Biochemist: The target is a DUF2285 domain-containing protein from Sphingomonadales: MIAVERRAPEGDVVVDYDRRHLTLYAALLAAADAGRAWQDAATSLMRLDVTERDAEACWRSHLERARWIVGDGLGIAIDAFNARRPEIKVE

The starting antibody Fv, numbered sequentially along its heavy chain (HC) and light chain (LC), is: VH: EVQLVQSGAEVKKPGESLKISCKGSGYTFTDSGIGWVRQMPGKGLEWMGDIYPDNSDTYYSEKFKVQVTISADKSISTAYLQWSSLKASDTAMYYCARVDEEGANSLDYWGQGTLVTVSS VL: DIVMTQTPLSLSVTPGQPASISCRSSQSFSHLIFSRLLHWYLQKPGQSPQLLIYELSRRFEGVPDRFSGSGSGTDFTLKISRVEAEDVGVYYCMQVVYFPYTFGQGTKVEIK

Folding the sequences together gives this model.
Amino acid sequence: MIAVERRAPEGDVVVDYDRRHLTLYAALLAAADAGRAWQDAATSLMRLDVTERDAEACWRSHLERARWIVGDGLGIAIDAFNARRPEIKVE
Amino acid sequence: EVQLVQSGAEVKKPGESLKISCKGSGYTFTDSGIGWVRQMPGKGLEWMGDIYPDNSDTYYSEKFKVQVTISADKSISTAYLQWSSLKASDTAMYYCARVDEEGANSLDYWGQGTLVTVSS
Amino acid sequence: DIVMTQTPLSLSVTPGQPASISCRSSQSFSHLIFSRLLHWYLQKPGQSPQLLIYELSRRFEGVPDRFSGSGSGTDFTLKISRVEAEDVGVYYCMQVVYFPYTFGQGTKVEIK
Repeated sequence: MIAVERRAPEGDVVVDYDRRHLTLYAALLAAADAGRAWQDAATSLMRLDVTERDAEACWRSHLERARWIVGDGLGIAIDAFNARRPEIKVE
Repeated sequence: EVQLVQSGAEVKKPGESLKISCKGSGYTFTDSGIGWVRQMPGKGLEWMGDIYPDNSDTYYSEKFKVQVTISADKSISTAYLQWSSLKASDTAMYYCARVDEEGANSLDYWGQGTLVTVSS
Repeated sequence: DIVMTQTPLSLSVTPGQPASISCRSSQSFSHLIFSRLLHWYLQKPGQSPQLLIYELSRRFEGVPDRFSGSGSGTDFTLKISRVEAEDVGVYYCMQVVYFPYTFGQGTKVEIK
């Protein structure tokens, strides 16, 4: 996947970063639902060095973003991904 | 005009090594991934794995993980698929395709394919 | 691994008639938004595959509006409102939700 930022986007607006990383969000949620340790998910899904002091925060921010996308932010995400024009990318 | 141009057809014997190439042009090579797809004669499509040339992150289907190596040289906008020891069962058409993460990891542009024939 | 099962495997259509291809996943994609990680490809005879529909329902550049995609959960559908001679080939669905990514086995569309 393209480069993962140190922190996922925050706030209640779906941005291009979210659209680009939708597959990562699906994978992070599946790993969490399966009870996988964060170190395993961060290494295998995000290619993070889990010995770096920022690694857990990076993983957590992306998992929390994924949870927002499928939870409280779902209506916003559906609207953002369902752009009306056929060739328009979801914003 | 995004283009992926693959190396030419190969005829090999079992046990030989092989490295085939996929050169991207018409876009910024490091902004996208390159996926490899196998199509055995008369069969459907199988995702083998992909690479993101910017950071060399590489993902394999477990089926192919020990059979092939996926790599890239971003300085010449080229991805590679290679075998250390070919088997007759590796006879297939191999496609590279650009991974568009903005399009939910769709494979938006495909190479012309490289036919690999492995026979004694 | 997620198995994507396409039906029918072969379809013979009179020109101008509609066609419908089903793609069913062996597991639900868990959340509605992840249905957008389902794509469709067409491989015309003697050609490389080409992207047809991405993000469940979005037509790729140059794809005519007679093609449409829909679905959710485990059931996805590609429809061709009026089949033309240029539409012959093998249609594949592909999921990129759960690793490893998998294609359906293909649906061959022919003109009668």

Structural biologist: All the structures and binding effects we discuss are predicted by computation, not measured in a laboratory.

Biochemist: What does H to G at position 31 of the LC do?

Structural biologist: It ranks worse than the start, so histidine stays. The ring, in CDR-L1, rests against target V70, while the glycine variant cannot be placed reliably on the target. Removing the side chain may cost that packing and loosen the loop.

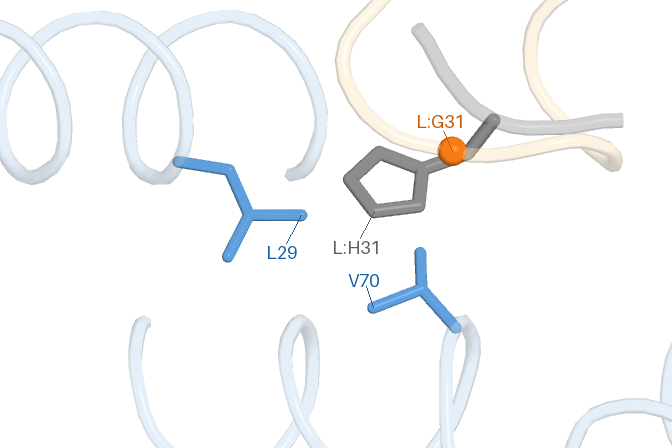
LC H to G at position 31, with the old side chain in gray, the new residue in orange, and target L29 and V70 in blue. These views use one predicted model apiece and draw its polar contacts as dashes; the text goes by what most predictions agree on, which may be fewer bonds.

Biochemist: And next door, L to R at LC position 32?

Structural biologist: That is predicted to be harmful and is dropped. Leucine only grazes target I78, and the arginine variant has no dependable bound structure. A charge may be unwelcome beside that hydrophobic residue.

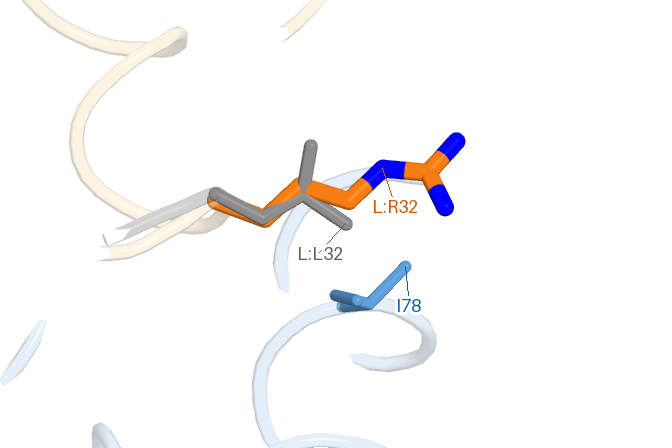
LC L to R at position 32, beside target I78.

Biochemist: What about V to L at LC position 97?

Structural biologist: It scores above the start and becomes the best design so far. In CDR-L3, valine brushes target A26, while the longer leucine also lightly reaches T23. Packing against target T23 passes from LC Y101 to LC L37, so the benefit may come from how the neighbors settle.

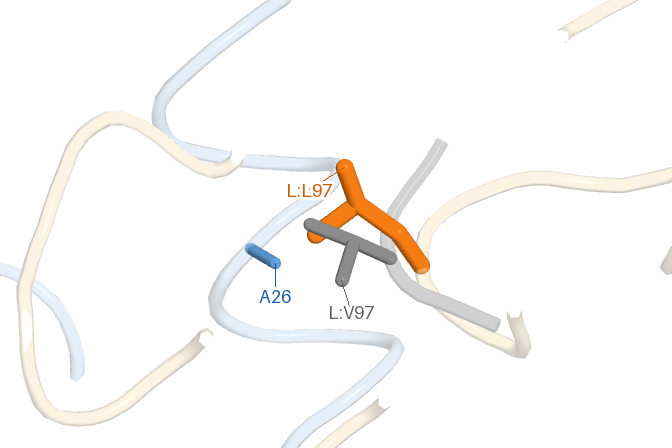
LC V to L at position 97, beside target A26.

Biochemist: How does A to L at HC position 104 fare on that background?

Structural biologist: The variant is expected to be a stronger binder, and the mutation is kept. Alanine, in CDR-H3, makes no lasting contact, whereas leucine lies against target R19, L22 and F81, probably filling a hydrophobic gap. LC E55 also gains a salt bridge to target R19 and LC I33 reaches target L22, although LC F34 loses target Y25.

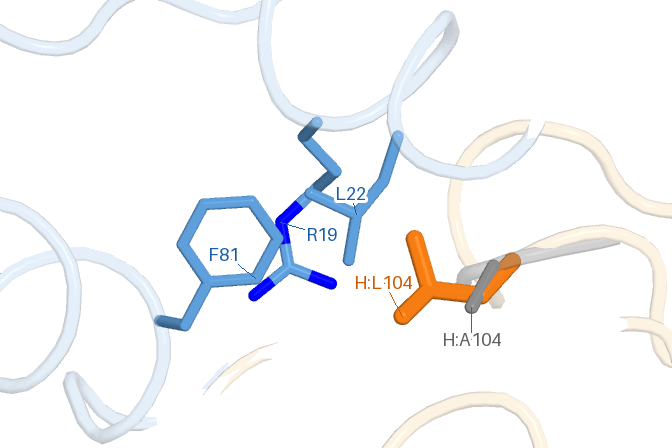
HC A to L at position 104, with target R19, L22 and F81.

Biochemist: What happens with I to Y at LC position 33?

Structural biologist: It ranks far worse than the best design so far, so isoleucine stays. This CDR-L1 residue nestles among target L22, A77, I78 and F81. The tyrosine variant gives no trustworthy arrangement to inspect, but a large ring with a polar tip plausibly fits that nonpolar patch poorly.

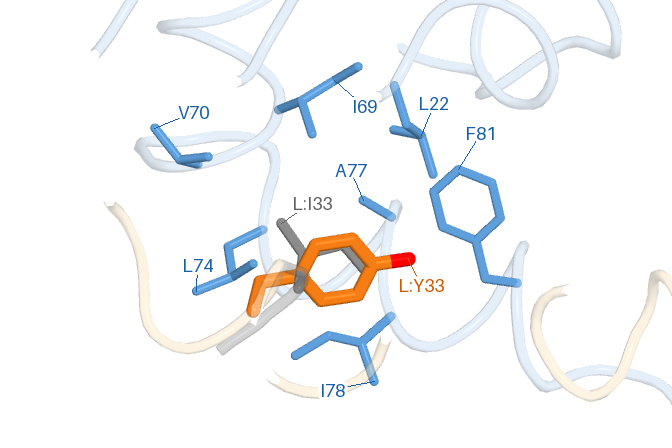
LC I to Y at position 33, with target residues including L22, A77, I78 and F81.

Biochemist: And L to M at HC position 104?

Structural biologist: It scores far below the leucine version and is set aside. Methionine touches the same target residues, R19, L22 and F81, so the contacts don't explain the drop. Perhaps branched leucine fills the space better than a flexible, unbranched chain.

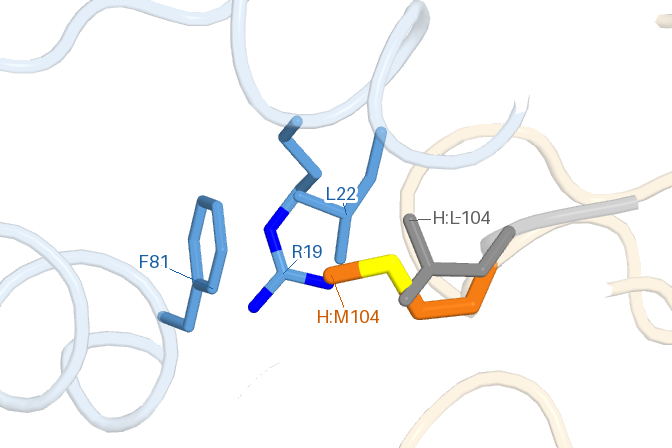
HC L to M at position 104, with target R19, L22 and F81.

Biochemist: What comes of L to G at LC position 37?

Structural biologist: It is predicted to be very harmful, and leucine is retained. Leucine, in CDR-L1, covers target L22, while glycine has no stable contact. Target R19 also loses its salt bridge with LC E55 and its packing with HC L104. New polar contacts to target R84 apparently don't compensate, suggesting that this leucine supports the surrounding interface.

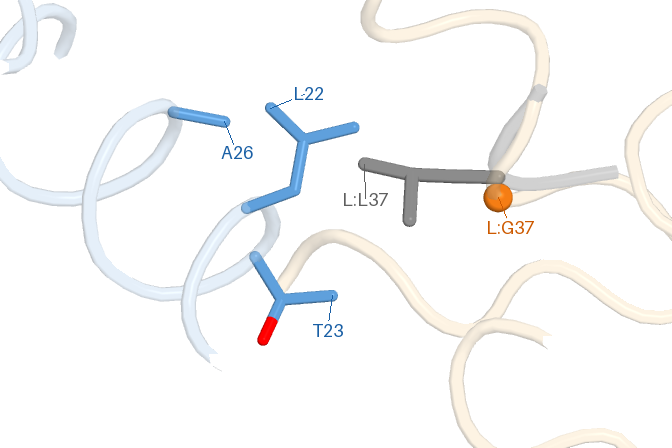
LC L to G at position 37, with target L22, T23 and A26.

Biochemist: How about T to I at HC position 58?

Structural biologist: This step ranks about the same and isn't carried forward. Both residues hydrogen-bond to target R47 through the CDR-H2 backbone, which is probably why the side chain matters little.

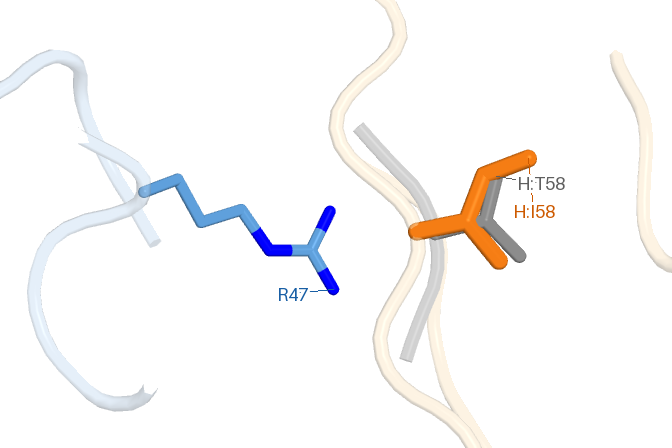
HC T to I at position 58, beside target R47.

Biochemist: What does E to A at HC position 102 do?

Structural biologist: It is predicted to be harmless, with no clear gain, so glutamate stays. In CDR-H3, glutamate forms salt bridges with target R20 and R85 but sits near the negative target D16. Alanine keeps only the backbone hydrogen bond to target R19. The lost attraction and the relieved repulsion may roughly cancel.

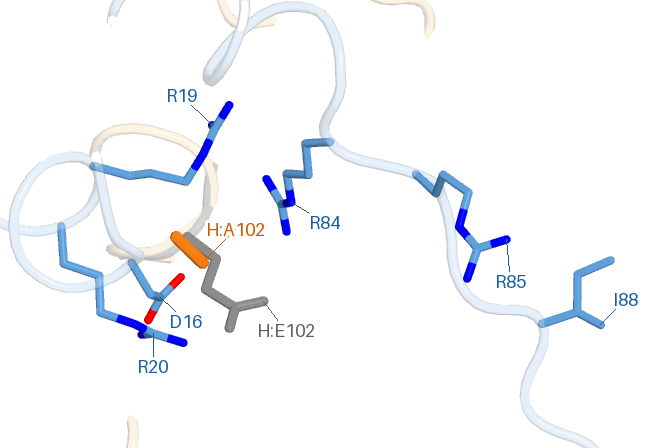
HC E to A at position 102, with target residues including D16, R19, R20 and R85.

Biochemist: And Y to E at LC position 98?

Structural biologist: That is predicted to be helpful and joins the best design so far. Tyrosine, in CDR-L3, lies across target A26, A27 and A30, while glutamate merely skims T23. Elsewhere, LC F34 regains target Y25 and LC F99 picks up target M1. Glutamate's own contact doesn't explain the gain, but removing the ring may let other residues seat better.

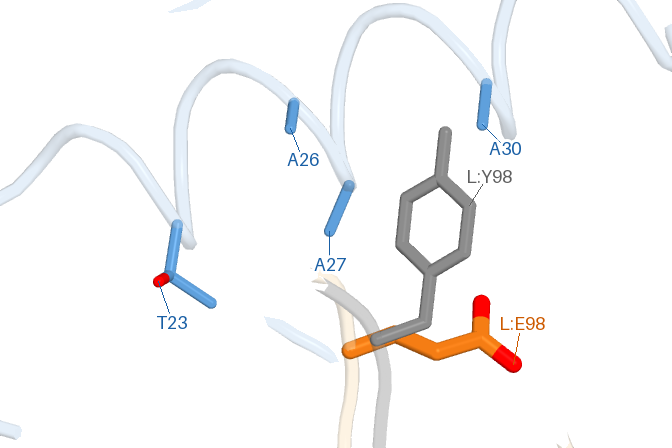
LC Y to E at position 98, with target T23, A26, A27 and A30.

Biochemist: What about H to Y at LC position 31?

Structural biologist: It scores about level with the best design so far, which keeps histidine. Tyrosine holds on to target V70 and adds L29, while HC Y52 gains target I2 and LC I33 loses target L22. Together with the glycine result, this suggests that either ring supplies useful packing here.

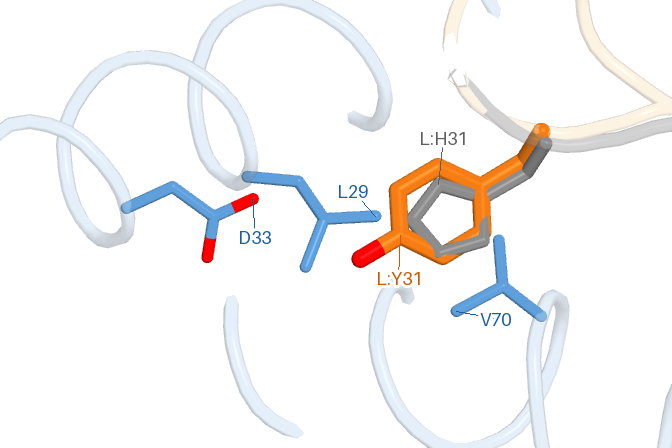
LC H to Y at position 31, with target L29, D33 and V70.

Biochemist: How does E to N at LC position 55 turn out?

Structural biologist: The variant is expected to be a much weaker binder and is discarded. Glutamate, in CDR-L2, pairs with target R19, whereas neutral asparagine hydrogen-bonds to the backbone of target F81. HC E102 loses its backbone bond to target R19, and LC I33 and F34 shed some packing. The negative charge probably matters because the positive LC R36 and R58 also lie near target R19.

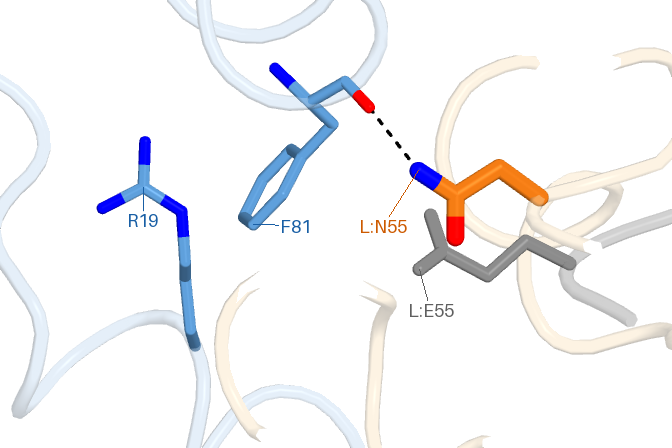
LC E to N at position 55, with target R19 and F81.

Biochemist: And Y to L at HC position 27?

Structural biologist: It is predicted to be harmless but isn't adopted. Neither residue at this CDR-H1 site steadily touches the target, and a new contact between LC I33 and target L74 brings no evident advantage.

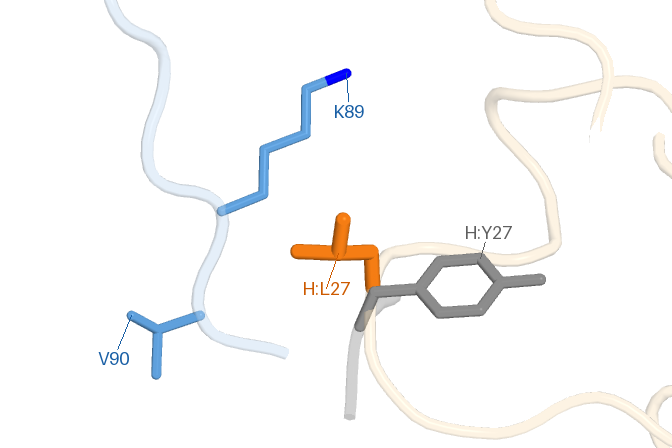
HC Y to L at position 27, with target K89 and V90.

Biochemist: What happens with L to F at HC position 104?

Structural biologist: It ranks worse, so leucine remains. Phenylalanine still meets target R19, L22 and F81, but LC I33 loses target L22 and LC L37 loses target T23, perhaps through crowding. With alanine and methionine also behind leucine, the site seems to select for shape as well as hydrophobicity.

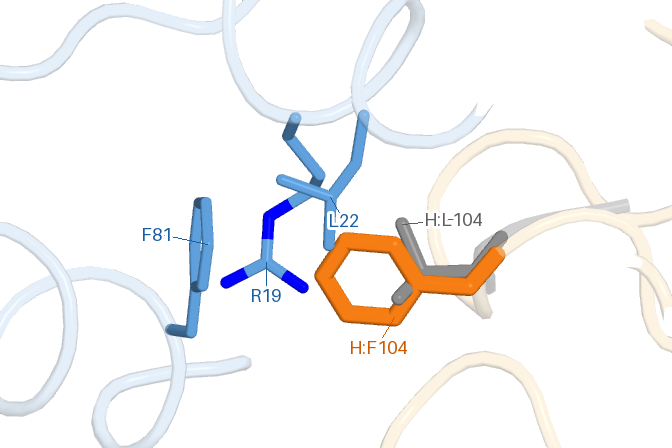
HC L to F at position 104, with target R19, L22 and F81.

Biochemist: How about V to A at LC position 96?

Structural biologist: The ranking is essentially unchanged, and valine stays. The hydrogen bond to target T23 comes from the CDR-L3 backbone, so alanine preserves it. Other contacts shift without apparent net effect: HC N105 gains a hydrogen bond to target T23, for example, while HC Y52 loses its bond to target M1.

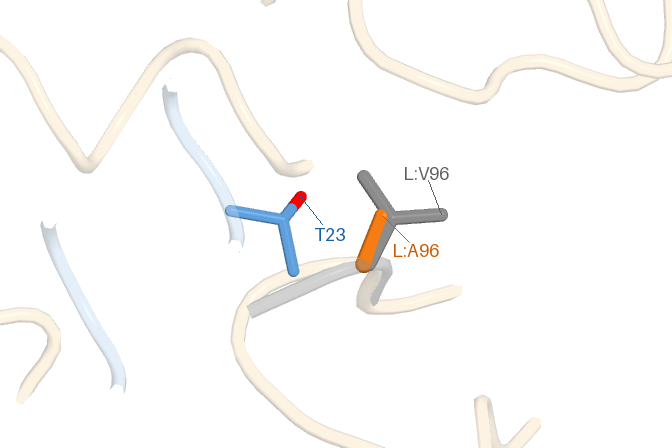
LC V to A at position 96, beside target T23.

Biochemist: And Y to S at HC position 52?

Structural biologist: It scores about the same and isn't taken up. Tyrosine, in CDR-H2, leans on target M1 and hydrogen-bonds to its backbone, whereas serine hardly reaches it. Contacts with this possibly mobile chain end may be worth little.

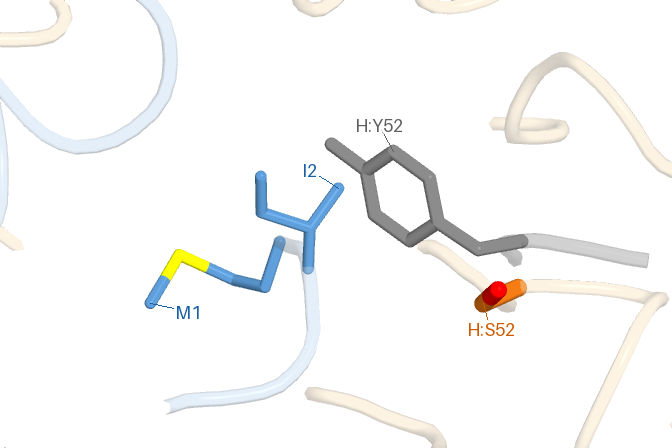
HC Y to S at position 52, with target M1 and I2.

Biochemist: Which design is best overall?

Structural biologist: The one combining V to L at LC position 97, A to L at HC position 104, and Y to E at LC position 98. It ranks far better than the start, and its interface is predicted with confidence.

Its sequence is: VH: EVQLVQSGAEVKKPGESLKISCKGSGYTFTDSGIGWVRQMPGKGLEWMGDIYPDNSDTYYSEKFKVQVTISADKSISTAYLQWSSLKASDTAMYYCARVDEEGLNSLDYWGQGTLVTVSS VL: DIVMTQTPLSLSVTPGQPASISCRSSQSFSHLIFSRLLHWYLQKPGQSPQLLIYELSRRFEGVPDRFSGSGSGTDFTLKISRVEAEDVGVYYCMQVLEFPYTFGQGTKVEIK

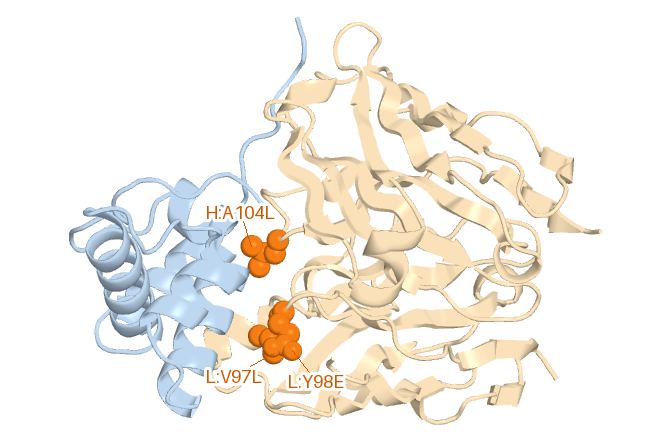
The whole final complex, with the target in pale blue, the binder in pale orange, and side chains that differ from the start as orange spheres.

Biochemist: So what does this target want from a binder?

Structural biologist: The predictions favor closely fitted hydrophobic side chains on the helical surface around target L22 and F81: leucine at HC 104, isoleucine at LC 33 and leucine at LC 37. They also favor a negative charge at LC 55 facing target R19, and a ring at LC 31 against target V70. LC F34 packs broadly nearby, though no mutation tests its importance. Near target T23 and A26, they prefer leucine to valine at LC 97 and glutamate to tyrosine at LC 98, even though both make only light contact.

They argue against glycine at LC 31 or 37, arginine at LC 32, tyrosine at LC 33, asparagine at LC 55, and alanine, methionine or phenylalanine at HC 104. There appears to be more freedom where the backbone makes the bond, as at HC 58, HC 102 and LC 96, and at the periphery, as at HC 27 and 52.